# Design review: a nanobody against a DUF5348 protein

An arginine on a loop stood out beside the leucine- and valine-rich strands of this site on the DUF5348 domain-containing protein from Ferroacidibacillus organovorans. All structures and effects on binding described here were computed, and none was measured.

Target sequence: MTMYYCDHMDRWCVDTGDTPYWLSCGEGFELCVGKLNLPCRIEFAKGWYIIVNDVALALMEHRRYLITLN

Starting nanobody: EVQLVESGGGLVQPGGSLRLSCAASGRTSSIGAMAWFRQAPGQEREFVAGILVSAGLILYADSVRGRFTNSRDNSKNTLYLQMNSLRAEDTAVYYCAAVLNTSDLFFVLEDELDYWGQGTLVTVSS

Structure prediction before any mutation:
């Protein structure tokens, strides 16, 4: 599945193929990059970011991210 | 431009240890991520371990987690890979790679790395 940023909702959305799923602050999922599946958590403070291995990473609003929902 | 030179490869017995070094030179202050990849004969090059410099995030491939330790000496612009509990399947040419001005996780993909070393051979054999 792919997550992307929706400007007018100020939310990250997951494209499930049918109904869009809106990610909530504090929600966990796996980020898929190459052959890695990285457990992470999405958060909001001065913008949306994720926590991976206890490290905060800013999300790039123009990027689509490959994820797996739990 | 950035130049990367790997060293520390060699022949080692199963269960043994090696430490690889990657010395970076040139425009090293602009390096956003550094990583180790490896390629065994007849296989695609695969991500081993890497560091996102700005965030201090260190990532490992599942096959090496717990056995390999990736670290970086900021004062020497040198990336290290400490390889412990080596197995025959770790036999490969190990490459150091880097990309400038990145802040995301895409450095685990070889297409996202712009600078590559020439490689150092690690052979794990009894």
């Amino acid at each position: 599945m792919t997550m992307y940023y929706c400007d007018h909702m100020d939310r990250w959305c997951v494209d499930t193929g049918d109904t869009p799923y809106w990610l909530s602050c504090g929600e966990g999922f796996e980020l898929c990059v190459g052959k890695l599946n990285l457990p992470c958590r999405i958060e909001f403070a001065k913008g949306w970011y994720i926590i991976v291995n206890d490290v905060a990473l800013a999300l790039m609003e123009h990027r689509r991210y490959l994820i797996t929902l739990n | 431009e950035v130049q990367l030179v790997e060293s520390g490869g060699g022949l080692v017995q199963p269960g043994g240890s090696l430490r690889l070094s990657c010395a970076a030179s040139g425009r090293t202050s602009s390096i956003g991520a550094m990583a180790w990849f490896r390629q065994a004969p007849g296989q695609e090059r695969e991500f081993v371990a890497g560091i996102l410099v700005s965030a201090g995030l260190i990532l490992y491939a599942d096959s090496v987690r717990g056995r390999f330790t990736n670290s970086r000496d900021n004062s020497k612009n040198t990336l290290y890979l400490q390889m412990n509990s080596l197995r025959a399947e770790d036999t490969a040419v190990y490459y150091c790679a880097a990309v400038l001005n990145t802040s995301d996780l895409f450095f685990v993909l070889e297409d996202e790395l712009d600078y590559w070393g020439q490689g150092t051979l690690v052979t794990v054999s009894s």

Numbering runs sequentially along each chain. At the start, the binder's CDR3 formed a salt bridge from Asp104 to that arginine, target Arg63. Binder Phe106 lay against target Arg63 and Tyr65, Leu105 against target Leu31 and Leu57, and Val108 and Leu109 against target Val33. In CDR2, the binder's own Leu57 met target Val52, Asn53 and Val55, while Leu59 covered target Leu36 and Leu38. Framework Phe47 also touched target Leu36.

## Design 1

Leu105→Pro in CDR3 left predicted binding about unchanged and was not kept. Proline held on to target Leu57 but lost Leu31, suggesting that leucine's extra reach had contributed little.

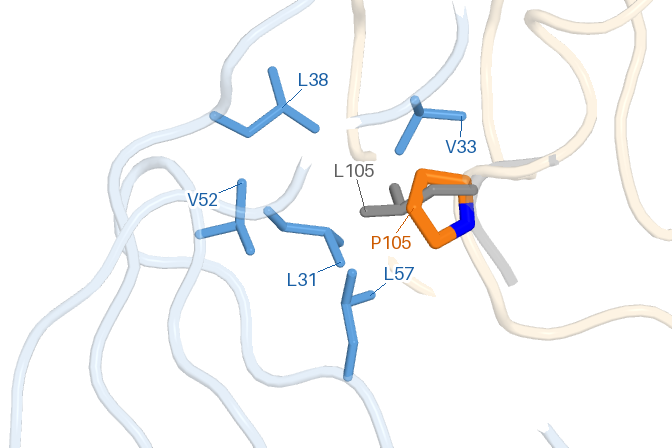
Leu105→Pro near target Leu31 and Leu57, with the old side chain gray, the new one orange and target residues blue. Only one of the repeated predictions is pictured each time, with dashes for its possible hydrogen bonds; the text follows the consensus of the predictions, so the two can differ.

## Design 2

Leu59→Tyr in CDR2 was predicted to impair binding severely. Leucine had rested on target Leu36 and Leu38, whereas the mutant could not be placed reliably. The longer, hydroxyl-bearing ring probably fitted this aliphatic patch poorly.

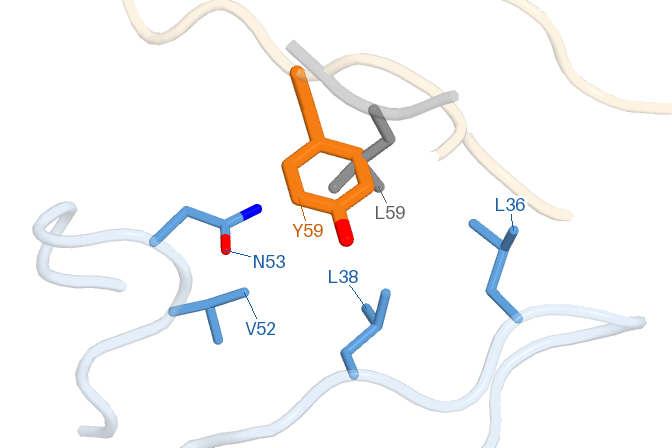
Leu59→Tyr beside target Leu36 and Leu38.

## Design 3

Leu105→Ile was predicted to boost binding and gave the new working design. Isoleucine kept target Leu31 and exchanged target Leu57 for Val33 and Leu38, while binder Leu57 picked up target Leu57. Branching closer to the backbone apparently spread the same hydrophobic bulk more usefully across the strands.

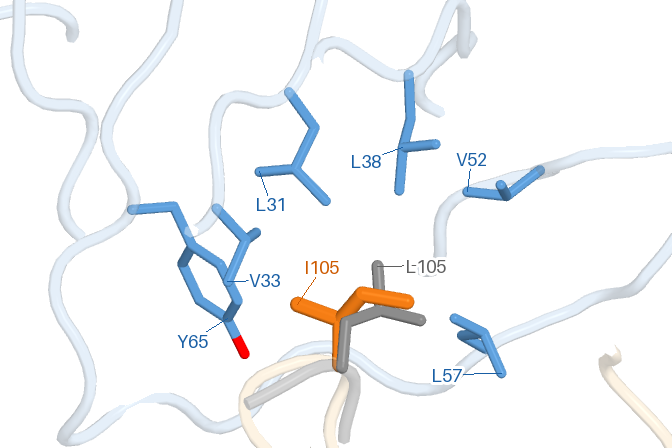
Leu105→Ile among target Leu31, Val33, Leu38 and Leu57.

## Design 4

The combination of Leu57→Ile, Phe106→His and Leu113→Met ranked worse than the working design. Binder Ile57 added target Val52, His106 kept phenylalanine's contacts and hydrogen-bonded to target Arg63, and Ile105 gained target Tyr65. Position 113 had no lasting contact before or after. These gains did not explain the decline.

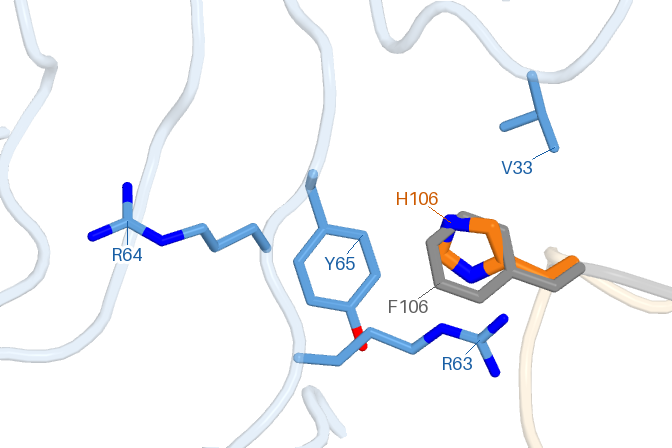
Phe106→His near target Val33, Arg63 and Tyr65.

## Design 5

With Leu52→Gly, Asp104→Asn and Val108→Leu, the nanobody was far less likely to bind, by the model, and had no dependable placement. Binder Leu52 had grazed target Leu57, Asp104 had met target Met60 and Arg63, and Val108 had sat on target Val33. Neutral asparagine cannot form the salt bridge, a plausible cost that was not separated from the other changes.

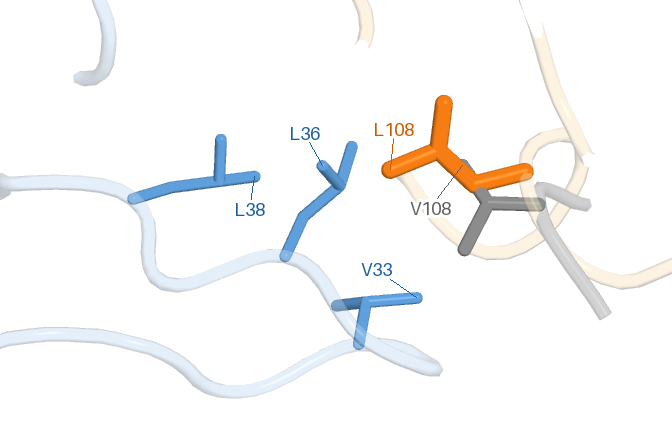
Val108→Leu beside target Val33, Leu36 and Leu38.

## Design 6

Ile58→Thr, Ser103→Thr and Phe106→His together were predicted to improve binding, and all entered the working design. Positions 58 and 103 still only brushed target Asn53 and Met60, respectively. His106 retained packing against target Val33, Arg63 and Tyr65 and added a hydrogen bond to Arg63, while binder Leu52 settled onto target Leu57.

Histidine offers a flat ring with a nitrogen that can accept a hydrogen bond, which may suit this partly polar edge. However, it had also appeared in the poorer design 4 and could not be credited alone.

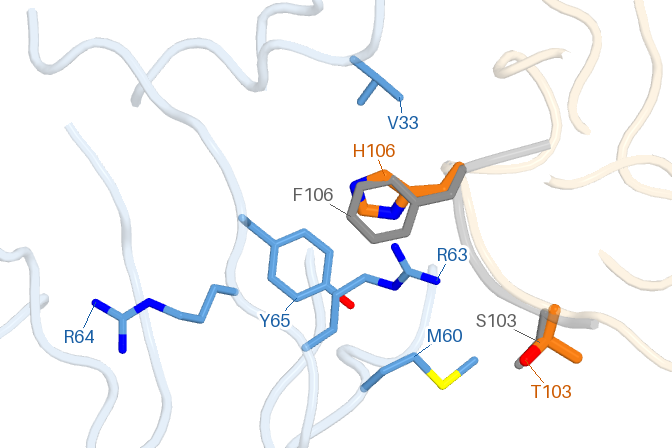
Phe106→His and Ser103→Thr near target Met60, Arg63 and Tyr65.

## Design 7

Thr58→Ser, His106→Lys and Glu112→Asp were predicted to diminish binding sharply, and no convincing complex emerged. Binder Thr58 had only skimmed target Asn53, but His106 had hydrogen-bonded to target Arg63 and Glu112 had formed a salt bridge with it. Lysine may have repelled the arginine, and the shorter aspartate may have failed to reach it.

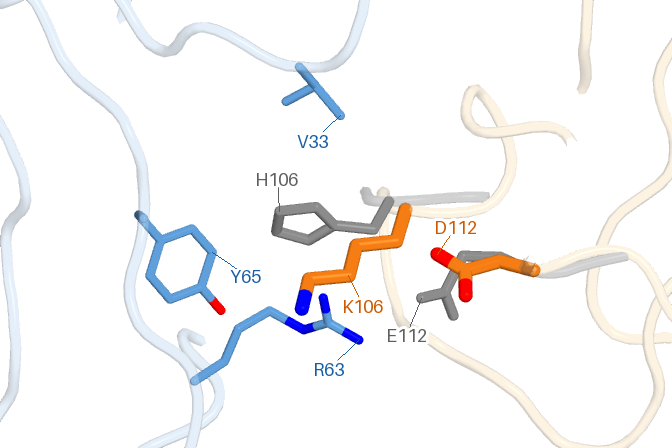
His106→Lys and Glu112→Asp, overlaid on the earlier pose, near target Arg63 and Tyr65.

## Design 8

A nanobody carrying Leu52→Tyr, Asp104→Arg and Leu109→Tyr ranked far worse, with its position on the target uncertain. The two leucines had contacted target Leu57 and Val33, respectively. Tyrosines could have crowded those spots, while Arg104 would have faced target Arg63 with a like charge.

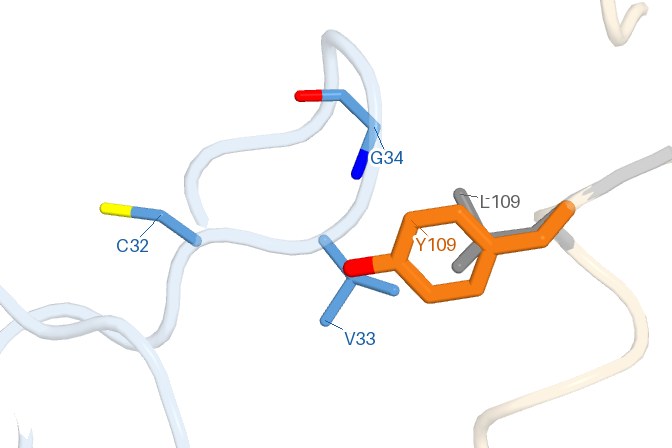
Leu109→Tyr, overlaid on the earlier pose, beside target Val33 and Gly34.

## Design 9

The Leu59→Pro mutant was predicted to bind worse. Proline lost target Leu38 and scarcely reached Leu36, and binder Leu52 and Ile105 both lost contact with target Leu57. Alongside the tyrosine result, this suggested that the patch needed leucine's particular size and shape, although proline may also have strained the backbone.

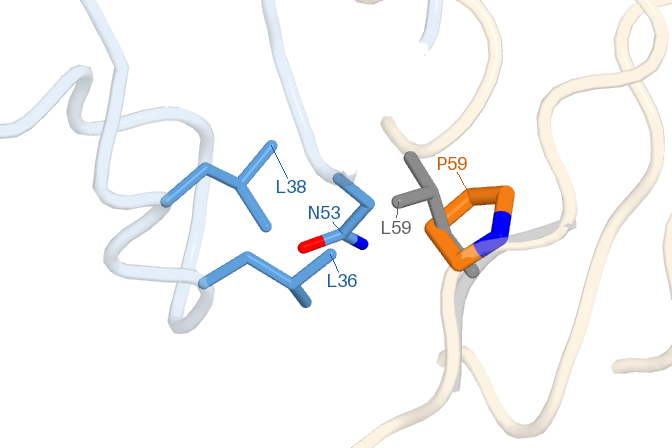
Leu59→Pro beside target Leu36 and Leu38.

## Design 10

Combining Leu59→Tyr, His106→Asp and Val108→Thr made binding much less likely, by the model, and left no reliable arrangement. Tyr59 had already ranked far worse alone. In addition, aspartate removed the ring lying against target Val33, Arg63 and Tyr65, and threonine put a hydroxyl where valine had met hydrophobic target Val33 and Leu36.

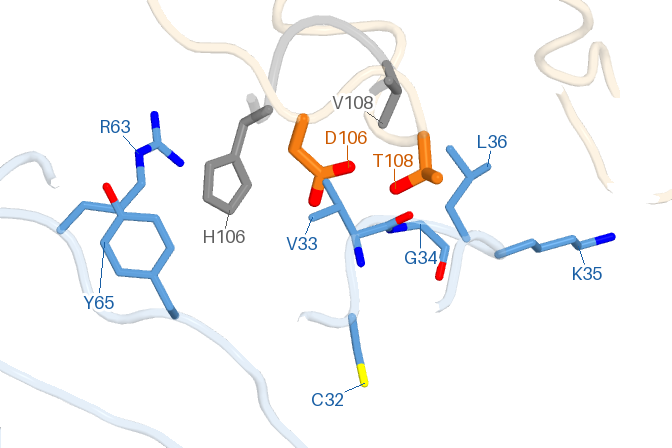
His106→Asp and Val108→Thr, overlaid on the earlier pose, near target Val33, Leu36 and Arg63.

## Design 11

On its own, binder Leu57→Asp was predicted to impair binding greatly. Leucine had lain across target Asn53, Val55 and Leu57, and the mutant found no clear binding position. Burying a carboxylate against this mostly nonpolar surface would probably cost it its surrounding water with little in return.

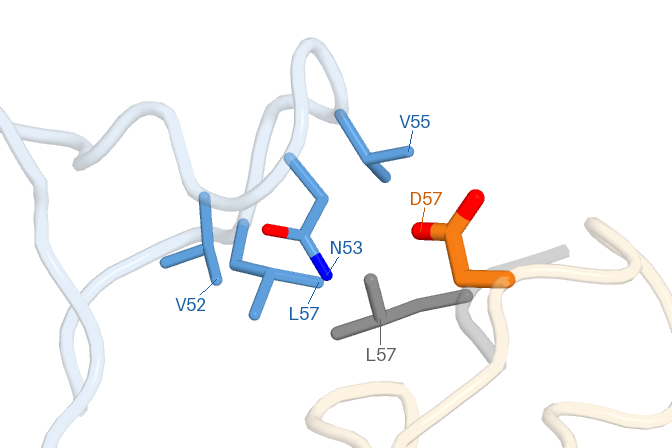
Binder Leu57→Asp, overlaid on the earlier pose, near target Asn53, Val55 and Leu57.

## Design 12

Thr102→Ser with Leu113→Met ranked better, and both joined the working design. Ser102 lightly touched target Met60, where threonine had made no steady contact, and position 113 still had none. The larger changes lay elsewhere: binder Asp104 and Ile105 both gained packing against target Tyr65, and Asp104 also hydrogen-bonded to it. Meanwhile, binder Leu52 and Ile105 lost their packing with target Leu57, and His106 lost target Val33.

CDR3 may have resettled toward Tyr65, through either mutation. With His106 and Met113 now both accepted, Ile57 became the likeliest, though unproven, liability in design 4.

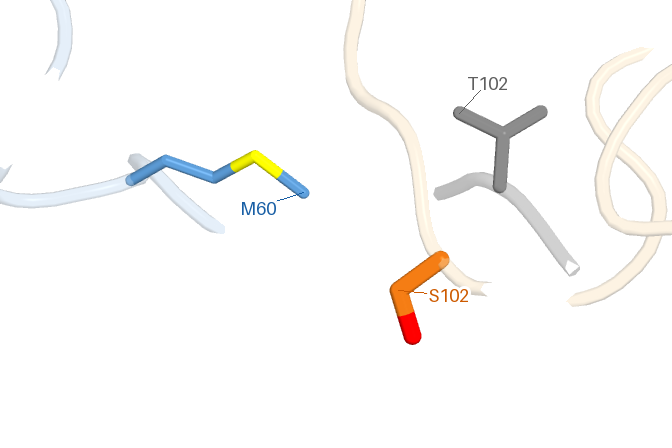
Thr102→Ser beside target Met60.

## Design 13

Asp104→Phe, Val108→Phe and Glu112→Lys were predicted to diminish binding drastically, yielding no trustworthy complex. Both acidic partners of target Arg63 were gone, as was the side chain that had hydrogen-bonded to target Tyr65. A large ring at 108 may also have crowded target Val33 and Leu36.

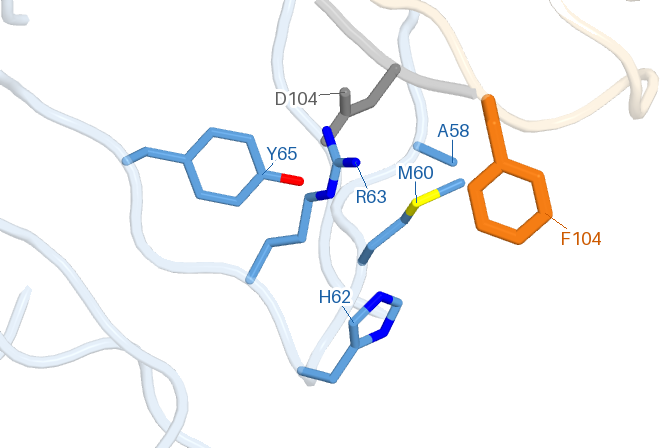
Asp104→Phe, overlaid on the earlier pose, near target Met60, Arg63 and Tyr65.

## Design 14

Paired, Leu59→Tyr and Asp104→Pro ranked far worse, and the binding geometry was unresolved. Tyrosine again replaced the leucine on target Leu36 and Leu38, which might alone have accounted for the result. Proline, moreover, could not reproduce aspartate's polar bonds to target Arg63 and Tyr65.

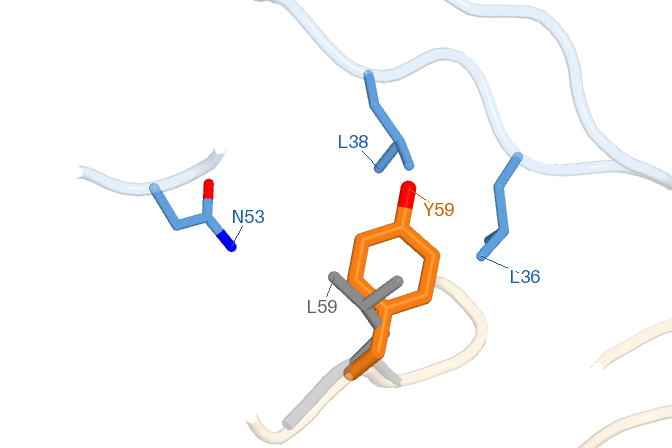
Leu59→Tyr, overlaid on the earlier pose, beside target Leu36 and Leu38.

## Design 15

With Leu57→Trp and Leu109→Phe, the nanobody was predicted to bind much worse. Trp57 added target Val52 and Asn53, and Phe109 reached target Val33, Met60, Arg63 and Tyr65, where leucine had only grazed Val33 and Gly34.

The binder shifted, however. Its Asp104 gained target Ala58, and Ile105 gained target Leu57 and a backbone hydrogen bond to Ala58, but Leu59 left target Leu36 and Asp104 lost its packing against target Met60 and Arg63. The larger rings seemed to make new contacts at the expense of a better fit.

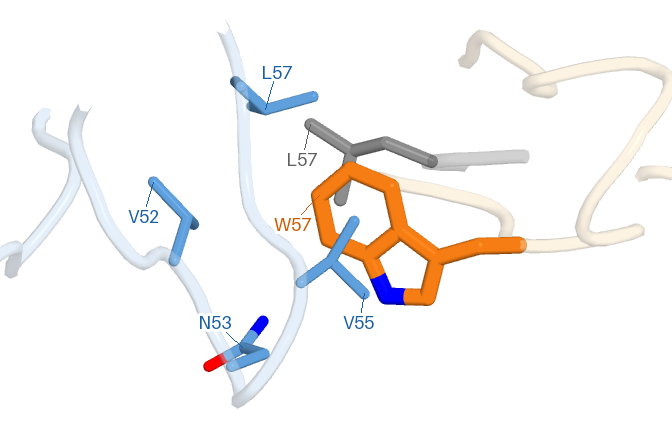
Binder Leu57→Trp among target Val52, Asn53, Val55 and Leu57.

## Design 16

Leu57→Ile, Asp104→Glu and Val108→Ile left the nanobody far less likely to bind, by the model, with no well-defined placement. Each mutation preserved chemistry but altered shape: different branching against target Val55 and Leu57, a longer acid at target Arg63 and Tyr65, and more bulk on target Val33 and Leu36. Geometry apparently mattered at one or more of these positions.

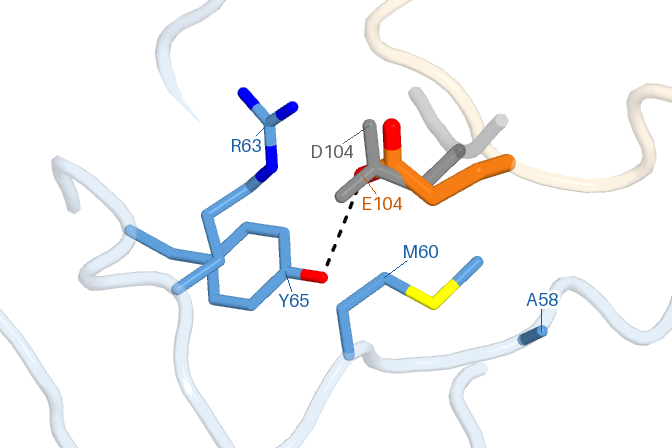
Asp104→Glu near target Met60, Arg63 and Tyr65.

## Design 17

The set of Leu52→Trp, Leu57→Met and Leu109→Ser was predicted to impair binding heavily and gave no credible complex. Binder Leu57 had rested on target Val55 and Leu57, while Leu52 had just brushed target Leu57, and Leu109 target Val33 and Gly34. Added bulk at 52, flexibility at 57 or polarity at 109 could each have contributed.

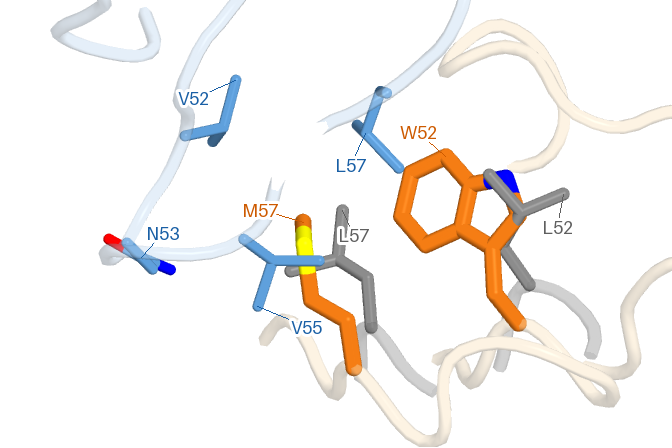
Binder Leu57→Met and Leu52→Trp near target Val52, Val55 and Leu57.

## The resulting nanobody

Design 12 was the best overall. It ranked far better than the start, with moderate confidence in its predicted interface, and carried Ile58→Thr, Thr102→Ser, Ser103→Thr, Leu105→Ile, Phe106→His and Leu113→Met.

Final sequence: EVQLVESGGGLVQPGGSLRLSCAASGRTSSIGAMAWFRQAPGQEREFVAGILVSAGLTLYADSVRGRFTNSRDNSKNTLYLQMNSLRAEDTAVYYCAAVLNSTDIHFVLEDEMDYWGQGTLVTVSS

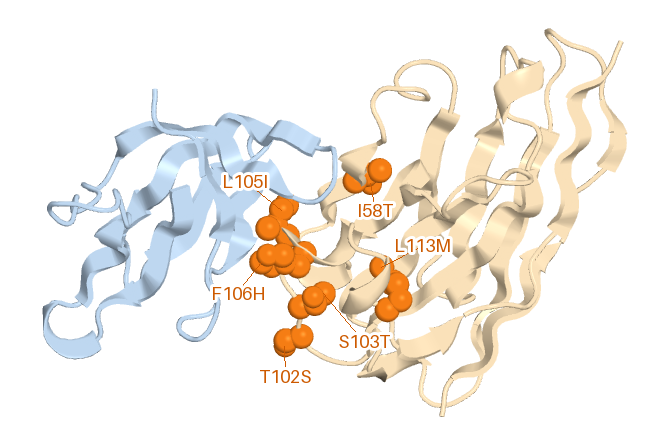
The final complex, with the target pale blue, the binder pale orange and side chains that differ from the start as orange spheres.

## What this target wants

Over the strands, the predictions favored medium-sized aliphatic side chains. Binder Ile105, the only improvement isolated by a single mutation, covered target Leu31, Val33, Leu38 and Tyr65. Binder Leu57 lay on target Val55 and Leu57, Leu59 on target Leu36 and Leu38, and Val108 on target Val33 and Leu36, with framework Phe47 also meeting Leu36.

Around target Arg63 and Tyr65, they favored acids and a small polar ring: binder Asp104 and Glu112 for salt bridges to the arginine, and His106 for packing and a hydrogen bond. These positions were changed only in combinations, so their individual worth remained an inference.

The predictions disfavored aspartate at binder position 57 and tyrosine or proline at 59. They also went against combinations that replaced Asp104, brought positive charge near target Arg63, or put large aromatic rings at binder positions 52, 57, 108 or 109. Added contacts alone did not ensure better predicted binding.